Side-chain swaps in a minibinder against a bacterial HTH arsR-type domain-containing protein

Target, an HTH arsR-type domain-containing protein: MDAIQTVKALGALAHETRLSVFRMLVQAGPEGLTPGVIAETLEMPAPPLSFHLKELTQAGLIVARPEGRKIHYSANFTAMNELVGYLTENCCGGQACEVDAAGAACC

Starting minibinder, 86 residues: SPAIERLAARMRARFARKVTAMRDKVAELVENLEAAARKAGLDSPKDVREMRELQRTAETGLEVLISFHRDMLEQEIARRRAADAQ

Here is the predicted structure of the unmutated complex.
Amino acid sequence: MDAIQTVKALGALAHETRLSVFRMLVQAGPEGLTPGVIAETLEMPAPPLSFHLKELTQAGLIVARPEGRKIHYSANFTAMNELVGYLTENCCGGQACEVDAAGAACC
Amino acid sequence: SPAIERLAARMRARFARKVTAMRDKVAELVENLEAAARKAGLDSPKDVREMRELQRTAETGLEVLISFHRDMLEQEIARRRAADAQ
Repeated sequence: MDAIQTVKALGALAHETRLSVFRMLVQAGPEGLTPGVIAETLEMPAPPLSFHLKELTQAGLIVARPEGRKIHYSANFTAMNELVGYLTENCCGGQACEVDAAGAACC
Repeated sequence: SPAIERLAARMRARFARKVTAMRDKVAELVENLEAAARKAGLDSPKDVREMRELQRTAETGLEVLISFHRDMLEQEIARRRAADAQ
């Protein structure tokens, strides 16, 4: 990940509707949800939802997976872990990790 | 149990340090982008407003990401408490 990809991913999460969608998909786990279920749960029309799903997909935060005639979306936990990894990489990067009295590293 | 509560306290302390590191990193990224914009002559009132919007959205998105990982941490602590009570 680089700085531009990181800021884009964070920006994709900075919207009330996209936050709600992303939270639902995190809770649904690897099987994910269809747009129909998401739209019904959030009580929103399909066209605005499709736009938000596209934004989250382009940011790499969710993955679309065809299953039969429908598409399932699921949270991309690998991308989330990479994002957190990038944001914490300098915790120990150019300096010694902080170690408290209990021996814990910052990362 | 006292052992589980000490573990929970250590897990939360580690998480707090990660949060600090993540906030510092995002502040650094935004500062670097602002500096690059100034070097490129992008310092009009419109450019300054756009950079401030970028900062605001990045910080908001970070707090969302932190909230997700904090929830995961608390779920893990709860799972360990339940297992220990077994």

The site is a largely hydrophobic, helical surface that includes target Val7, Leu13, Leu19, Phe22, Val84 and Leu87, along with charged Arg23 and Glu89 and a cysteine-rich tail. Binder helix 1 lies along the tail and the stretch around target Leu87, while helix 2 runs from target Val7 to Arg23. All structures and effects on binding described here come from computation, and none has been measured. Each trial makes one swap in the parent sequence, meaning the best design so far, and is compared with it.

Trial 1 changes threonine 57 to asparagine in helix 2, where the threonine only grazes target Leu10, Gly11 and Ala14. The swap is predicted to be tolerated, without gain, and is not kept. Asn57 rests against target Ala14, suggesting that either small polar side chain fits here.

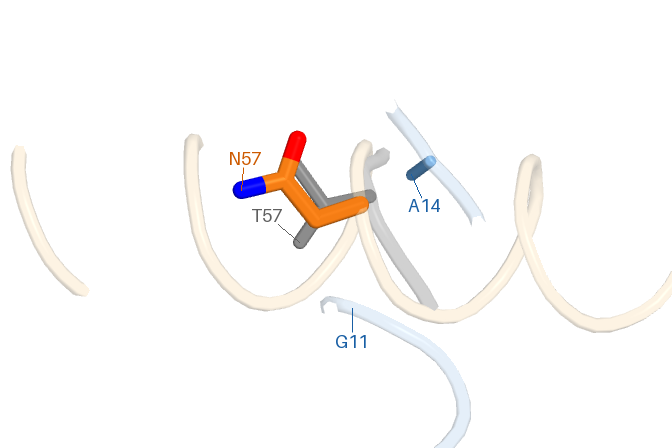
Threonine 57 to asparagine, with the old side chain in gray, the new one in orange, and target Gly11 and Ala14 in blue. Dashes in these pictures mark polar contacts in a single prediction; only those that persist from model to model count as bonds in the text.

Trial 2 swaps valine 26 to alanine in helix 1. The valine lightly touches target Leu10 and Leu87. The variant underperforms in silico and is dropped. Ala26 keeps only the faint contact with target Leu87, although binder Leu33 now meets target Val7. The valine's extra methyl groups probably fill hydrophobic space that alanine leaves empty.

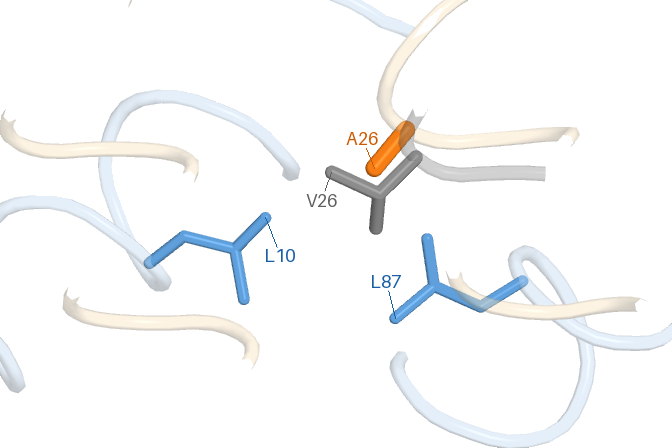
Valine 26 to alanine, with target Leu10 and Leu87.

Trial 3 takes phenylalanine 68 to leucine, replacing a helix 2 ring that lies against target Leu19, Phe22 and Arg23. Predicted binding is about the same, so the phenylalanine stays. Leu68 still contacts target Phe22 and Arg23 but not Leu19, and binder His69 reaches target Met80. Hydrophobic bulk seems sufficient, with or without a ring.

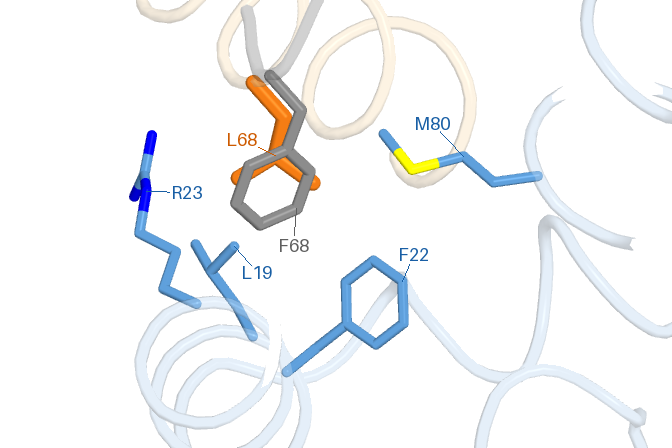
Phenylalanine 68 to leucine, with target Leu19, Phe22, Arg23 and Met80.

In trial 4 the swap is alanine 9 to arginine, at a helix 1 position with no lasting target contact. It is neutral in silico and is not carried forward. Arg9 finds no steady partner either, which likely explains the result. Binder His69 gains contact with target Met80, far from the swap.

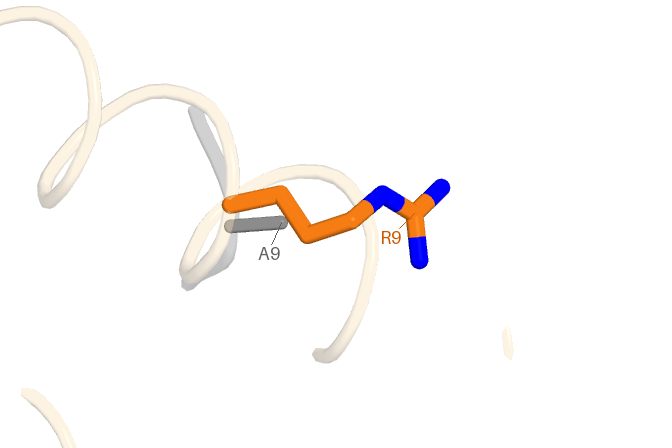
Alanine 9 to arginine, with no target residue near enough to be drawn.

Trial 5 changes arginine 10 to glutamine in helix 1, where the arginine just brushes target Ala102. The variant performs much like the parent sequence in silico and is set aside. Gln10 has no persistent target contact, and the salt bridge from binder Asp71 to target Arg23 is absent. Neither interaction appears decisive.

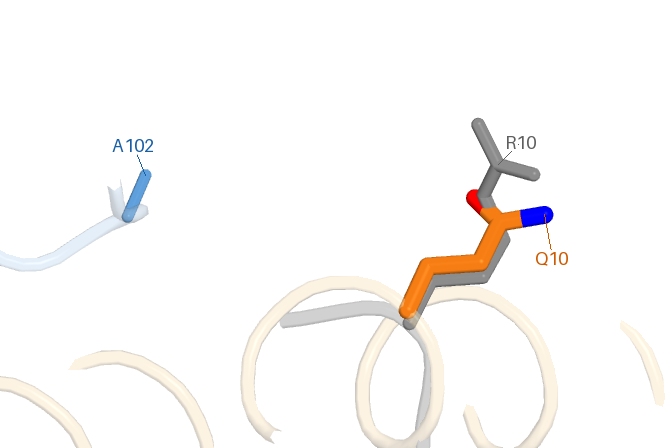
Arginine 10 to glutamine, with target Ala102.

Trial 6 swaps lysine 25 to glutamine. This helix 1 lysine lies across target Tyr86 and Leu87 and forms a salt bridge with target Glu89. The variant is expected to be a weaker binder, and the lysine is retained. No reliable bound arrangement emerges, so the new contacts are unknown. Glutamine is shorter and uncharged, making the loss of the salt bridge a plausible cause.

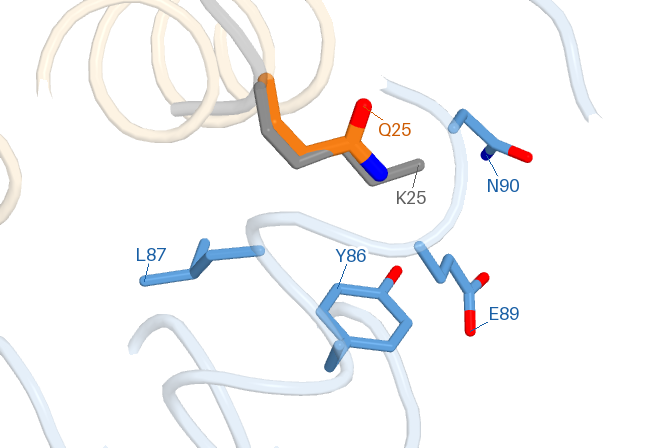
Lysine 25 to glutamine, with target Tyr86, Leu87, Glu89 and Asn90.

Trial 7 changes lysine 25 to tyrosine, starting from the same contacts with target Tyr86, Leu87 and Glu89. This is predicted to be severely damaging and is discarded. The complex cannot be modelled with confidence. Tyrosine also lacks the positive charge, and its rigid ring may fit poorly where a flexible chain lay.

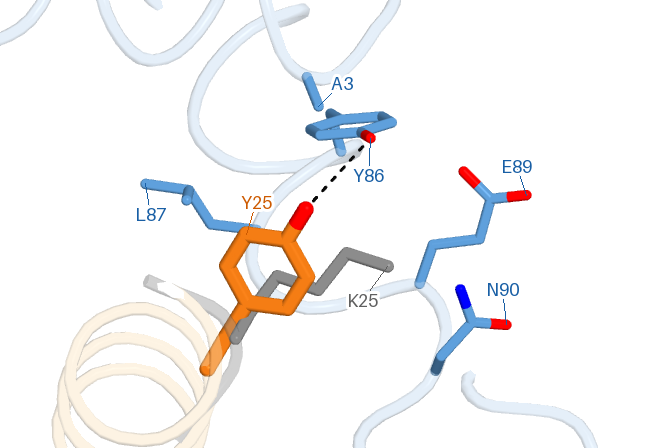
Lysine 25 to tyrosine, with target Ala3, Tyr86, Leu87, Glu89 and Asn90.

Trial 8 takes leucine 29 to valine, one turn further along helix 1, where the leucine contacts target Ala3, Thr6 and Tyr86. The variant outperforms in silico and becomes the parent sequence. Val29 sits against target Ala3 alone, so added contacts do not explain the gain. A shorter side chain may let the helix settle more comfortably.

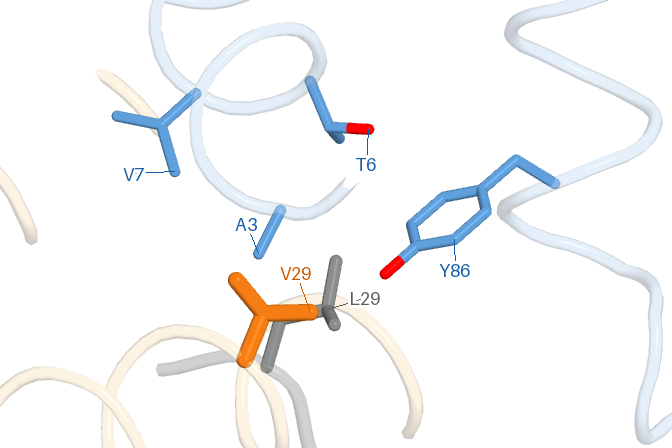
Leucine 29 to valine, with target Ala3, Thr6, Val7 and Tyr86.

Trial 9 swaps glycine 61 to valine in helix 2. The glycine makes glancing contact with target Leu10, Leu13 and Ala14. A much weaker binder is expected, so the glycine stays. The variant has no dependable placement on the target, perhaps because the helix passes too close here to admit a branched side chain.

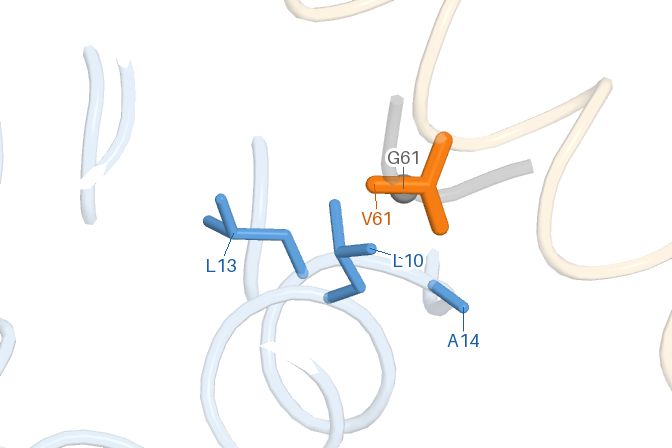
Glycine 61 to valine, with target Leu10, Leu13 and Ala14.

Trial 10 changes glycine 61 to methionine, again facing target Leu10, Leu13 and Ala14. It underperforms by a wide margin in silico and is dropped. The binding geometry is again uncertain. That a flexible, unbranched chain also fares badly suggests a simple lack of room.

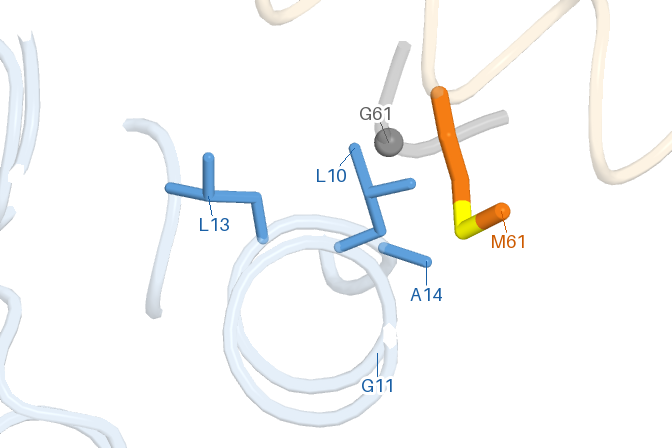
Glycine 61 to methionine, with target Leu10, Gly11, Leu13 and Ala14.

In trial 11 the swap is valine 29 to phenylalanine, at the helix 1 contact with target Ala3. The predicted damage is large, and the valine remains. No trustworthy complex is available to inspect. Still, the order of valine, then leucine, then phenylalanine suggests that increasing bulk crowds this spot.

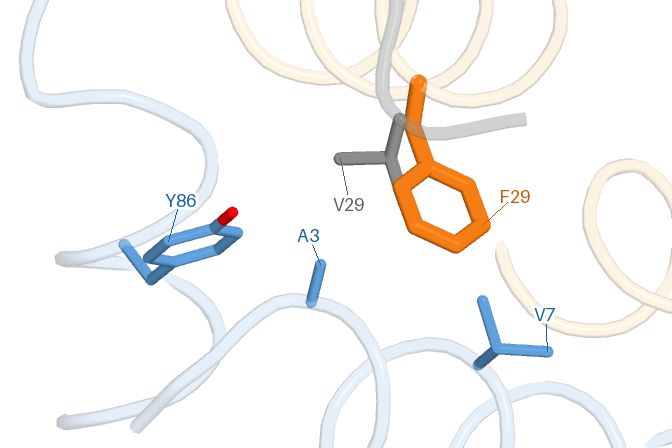
Valine 29 to phenylalanine, with target Ala3, Val7 and Tyr86.

Trial 12 takes lysine 18 to valine in helix 1, where the lysine leans on target Thr88 and Cys107. Predicted binding hardly moves, and the swap is not kept. Val18 meets target Cys97 instead, while binder Arg17 gains a hydrogen bond to the backbone of target Cys107. The tail may be pliable enough to trade one contact for another.

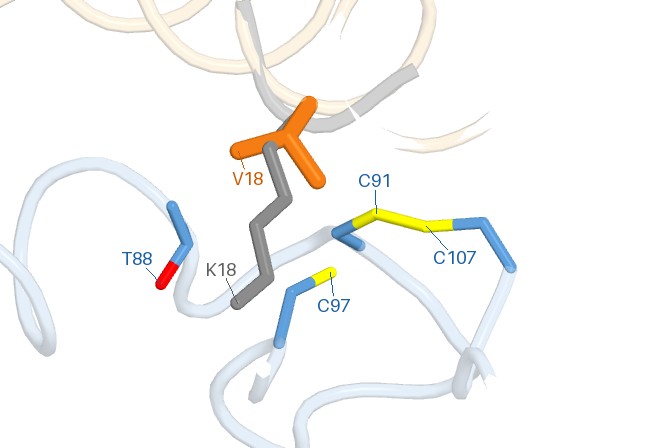
Lysine 18 to valine, with target Thr88, Cys91, Cys97 and Cys107.

Trial 13 changes histidine 69 to leucine in helix 2, where the histidine rests on target Val84. The variant is expected to be a stronger binder and takes over as the parent sequence. Leu69 keeps that contact, and a nonpolar side chain probably suits the valine better than a polar ring does. New hydrogen bonds may also help, from binder Arg14 to the backbone of target Cys107 and from binder Ser67 to target Arg23.

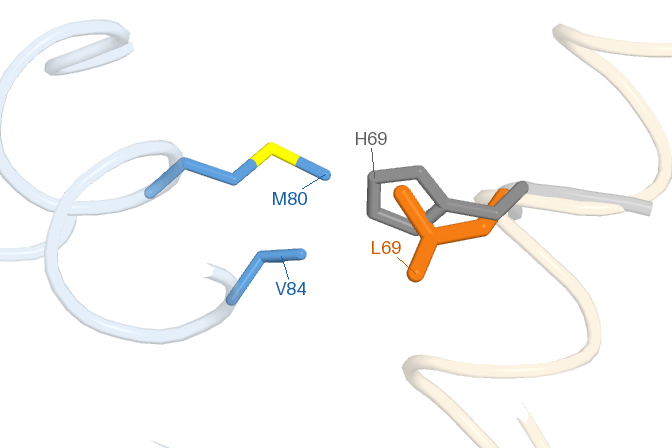
Histidine 69 to leucine, with target Met80 and Val84.

Trial 14 swaps valine 64 to serine. This helix 2 valine contacts target Leu13 and Leu19. The swap is predicted to be advantageous and joins the parent sequence. Ser64 still touches both leucines and adds a hydrogen bond to the backbone of target Leu13, which likely offsets the cost of placing a hydroxyl among hydrophobic groups. Binder Thr57 and Leu65 gain contact with target Gly11 and Met80, respectively, while binder Leu62 eases off target Leu10 and binder Phe68 off target Met80.

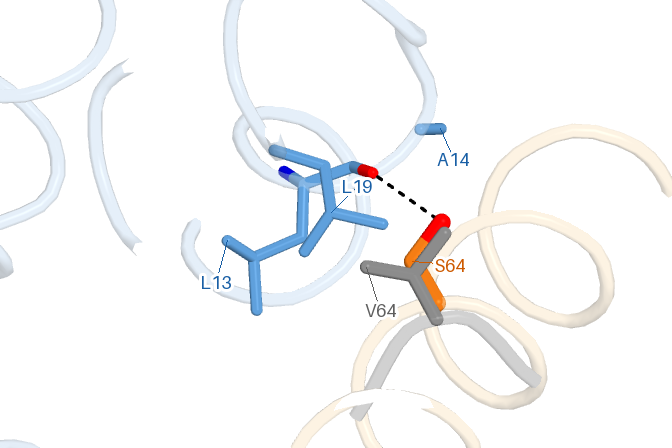
Valine 64 to serine, with target Leu13, Ala14 and Leu19.

Trial 15 takes leucine 62 to isoleucine in helix 2, where the leucine now only skims target Leu10 and Leu87. The result is level in silico, leaving the parent sequence unchanged. Binder Ile62 and Val26 both settle against target Leu10, but binder Thr57 loses its contact with target Gly11. These shifts may cancel out.

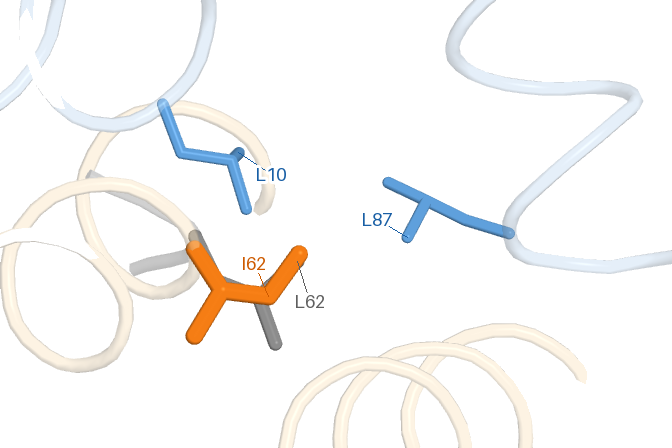
Leucine 62 to isoleucine, with target Leu10 and Leu87.

Trial 16 changes lysine 25 to valine. In the parent sequence, the lysine runs along target Tyr86, Leu87 and Glu89 and pairs with the glutamate's charge. The variant is expected to be a far weaker binder and is rejected. It cannot be positioned reliably on the target. Like glutamine and tyrosine, valine lacks a long, flexible chain with a positive tip, which appears to be what this position needs.

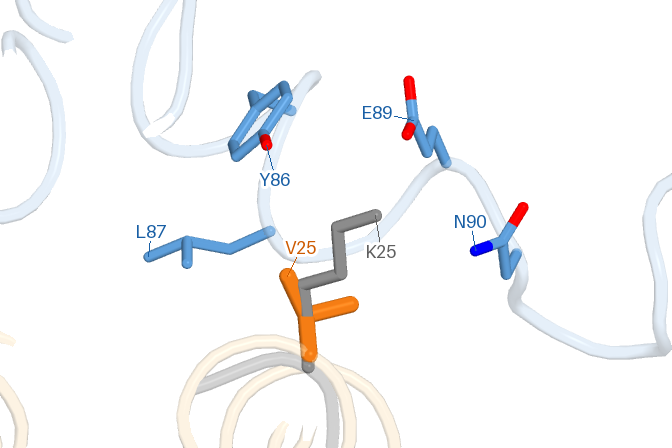
Lysine 25 to valine, laid onto the pose of the parent sequence, with target Tyr86, Leu87, Glu89 and Asn90.

Trial 17 swaps arginine 14 to isoleucine in helix 1. The arginine touches target Cys107 and hydrogen-bonds to its backbone. The swap is predicted to be tolerated, with no advantage, and is not adopted. Ile14 keeps the contact without the hydrogen bond, suggesting that this bond to the end of the tail contributes little.

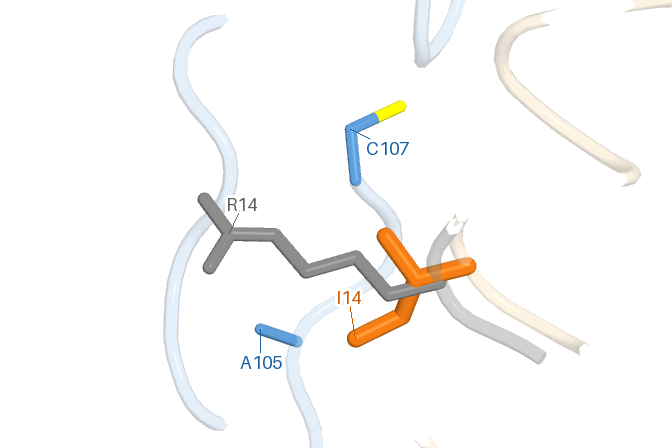
Arginine 14 to isoleucine, with target Ala105 and Cys107.

Trial 18 changes arginine 10 to leucine, where the helix 1 arginine now grazes target Gly103. Computed binding is essentially unchanged, and the arginine stays. Leu10 makes no sustained target contact, so this position seems peripheral, as it does with glutamine.

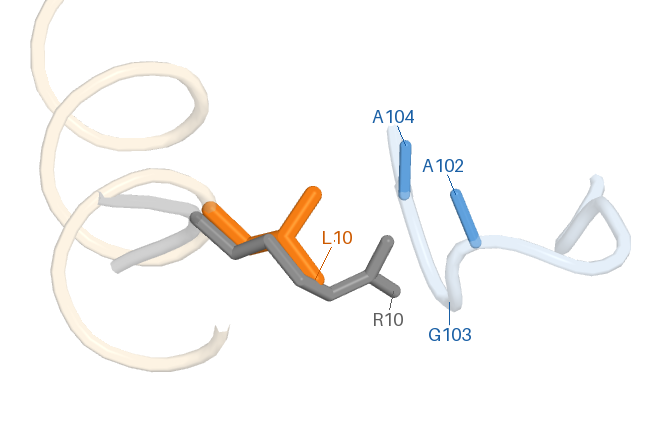
Arginine 10 to leucine, with target Ala102, Gly103 and Ala104.

The best design overall carries leucine 29 to valine, histidine 69 to leucine and valine 64 to serine. It far outperforms the starting design in silico, and its interface is predicted with confidence.

Final sequence: SPAIERLAARMRARFARKVTAMRDKVAEVVENLEAAARKAGLDSPKDVREMRELQRTAETGLESLISFLRDMLEQEIARRRAADAQ

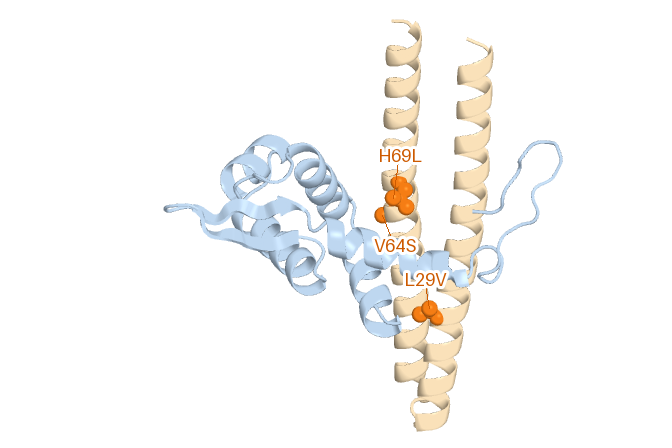
The whole final complex, with the target in pale blue, the binder in pale orange, and side chains that differ from the start as orange spheres.

Against this target, the predictions favor a close hydrophobic fit with a few well-placed polar groups. On binder helix 1, they favor lysine at 25, reaching across target Tyr86 and Leu87 to Glu89, and valine at both 26 and 29. On helix 2, they favor glycine at 61, serine at 64 to bond with the backbone of target Leu13, phenylalanine or leucine at 68 against target Phe22, and leucine at 69 against target Val84. Binder Met22 and Leu65 also cover the hydrophobic surface in the model, and binder Arg17 holds the tail, though no trial tests them.

Binder positions 9, 10, 14, 18, 57 and 62 accept the swaps tried with little predicted effect. The changes to avoid, by these predictions, are uncharged replacements for binder Lys25, trimming Val26 to alanine, and adding bulk at 29 or 61, where the target appears to leave little room.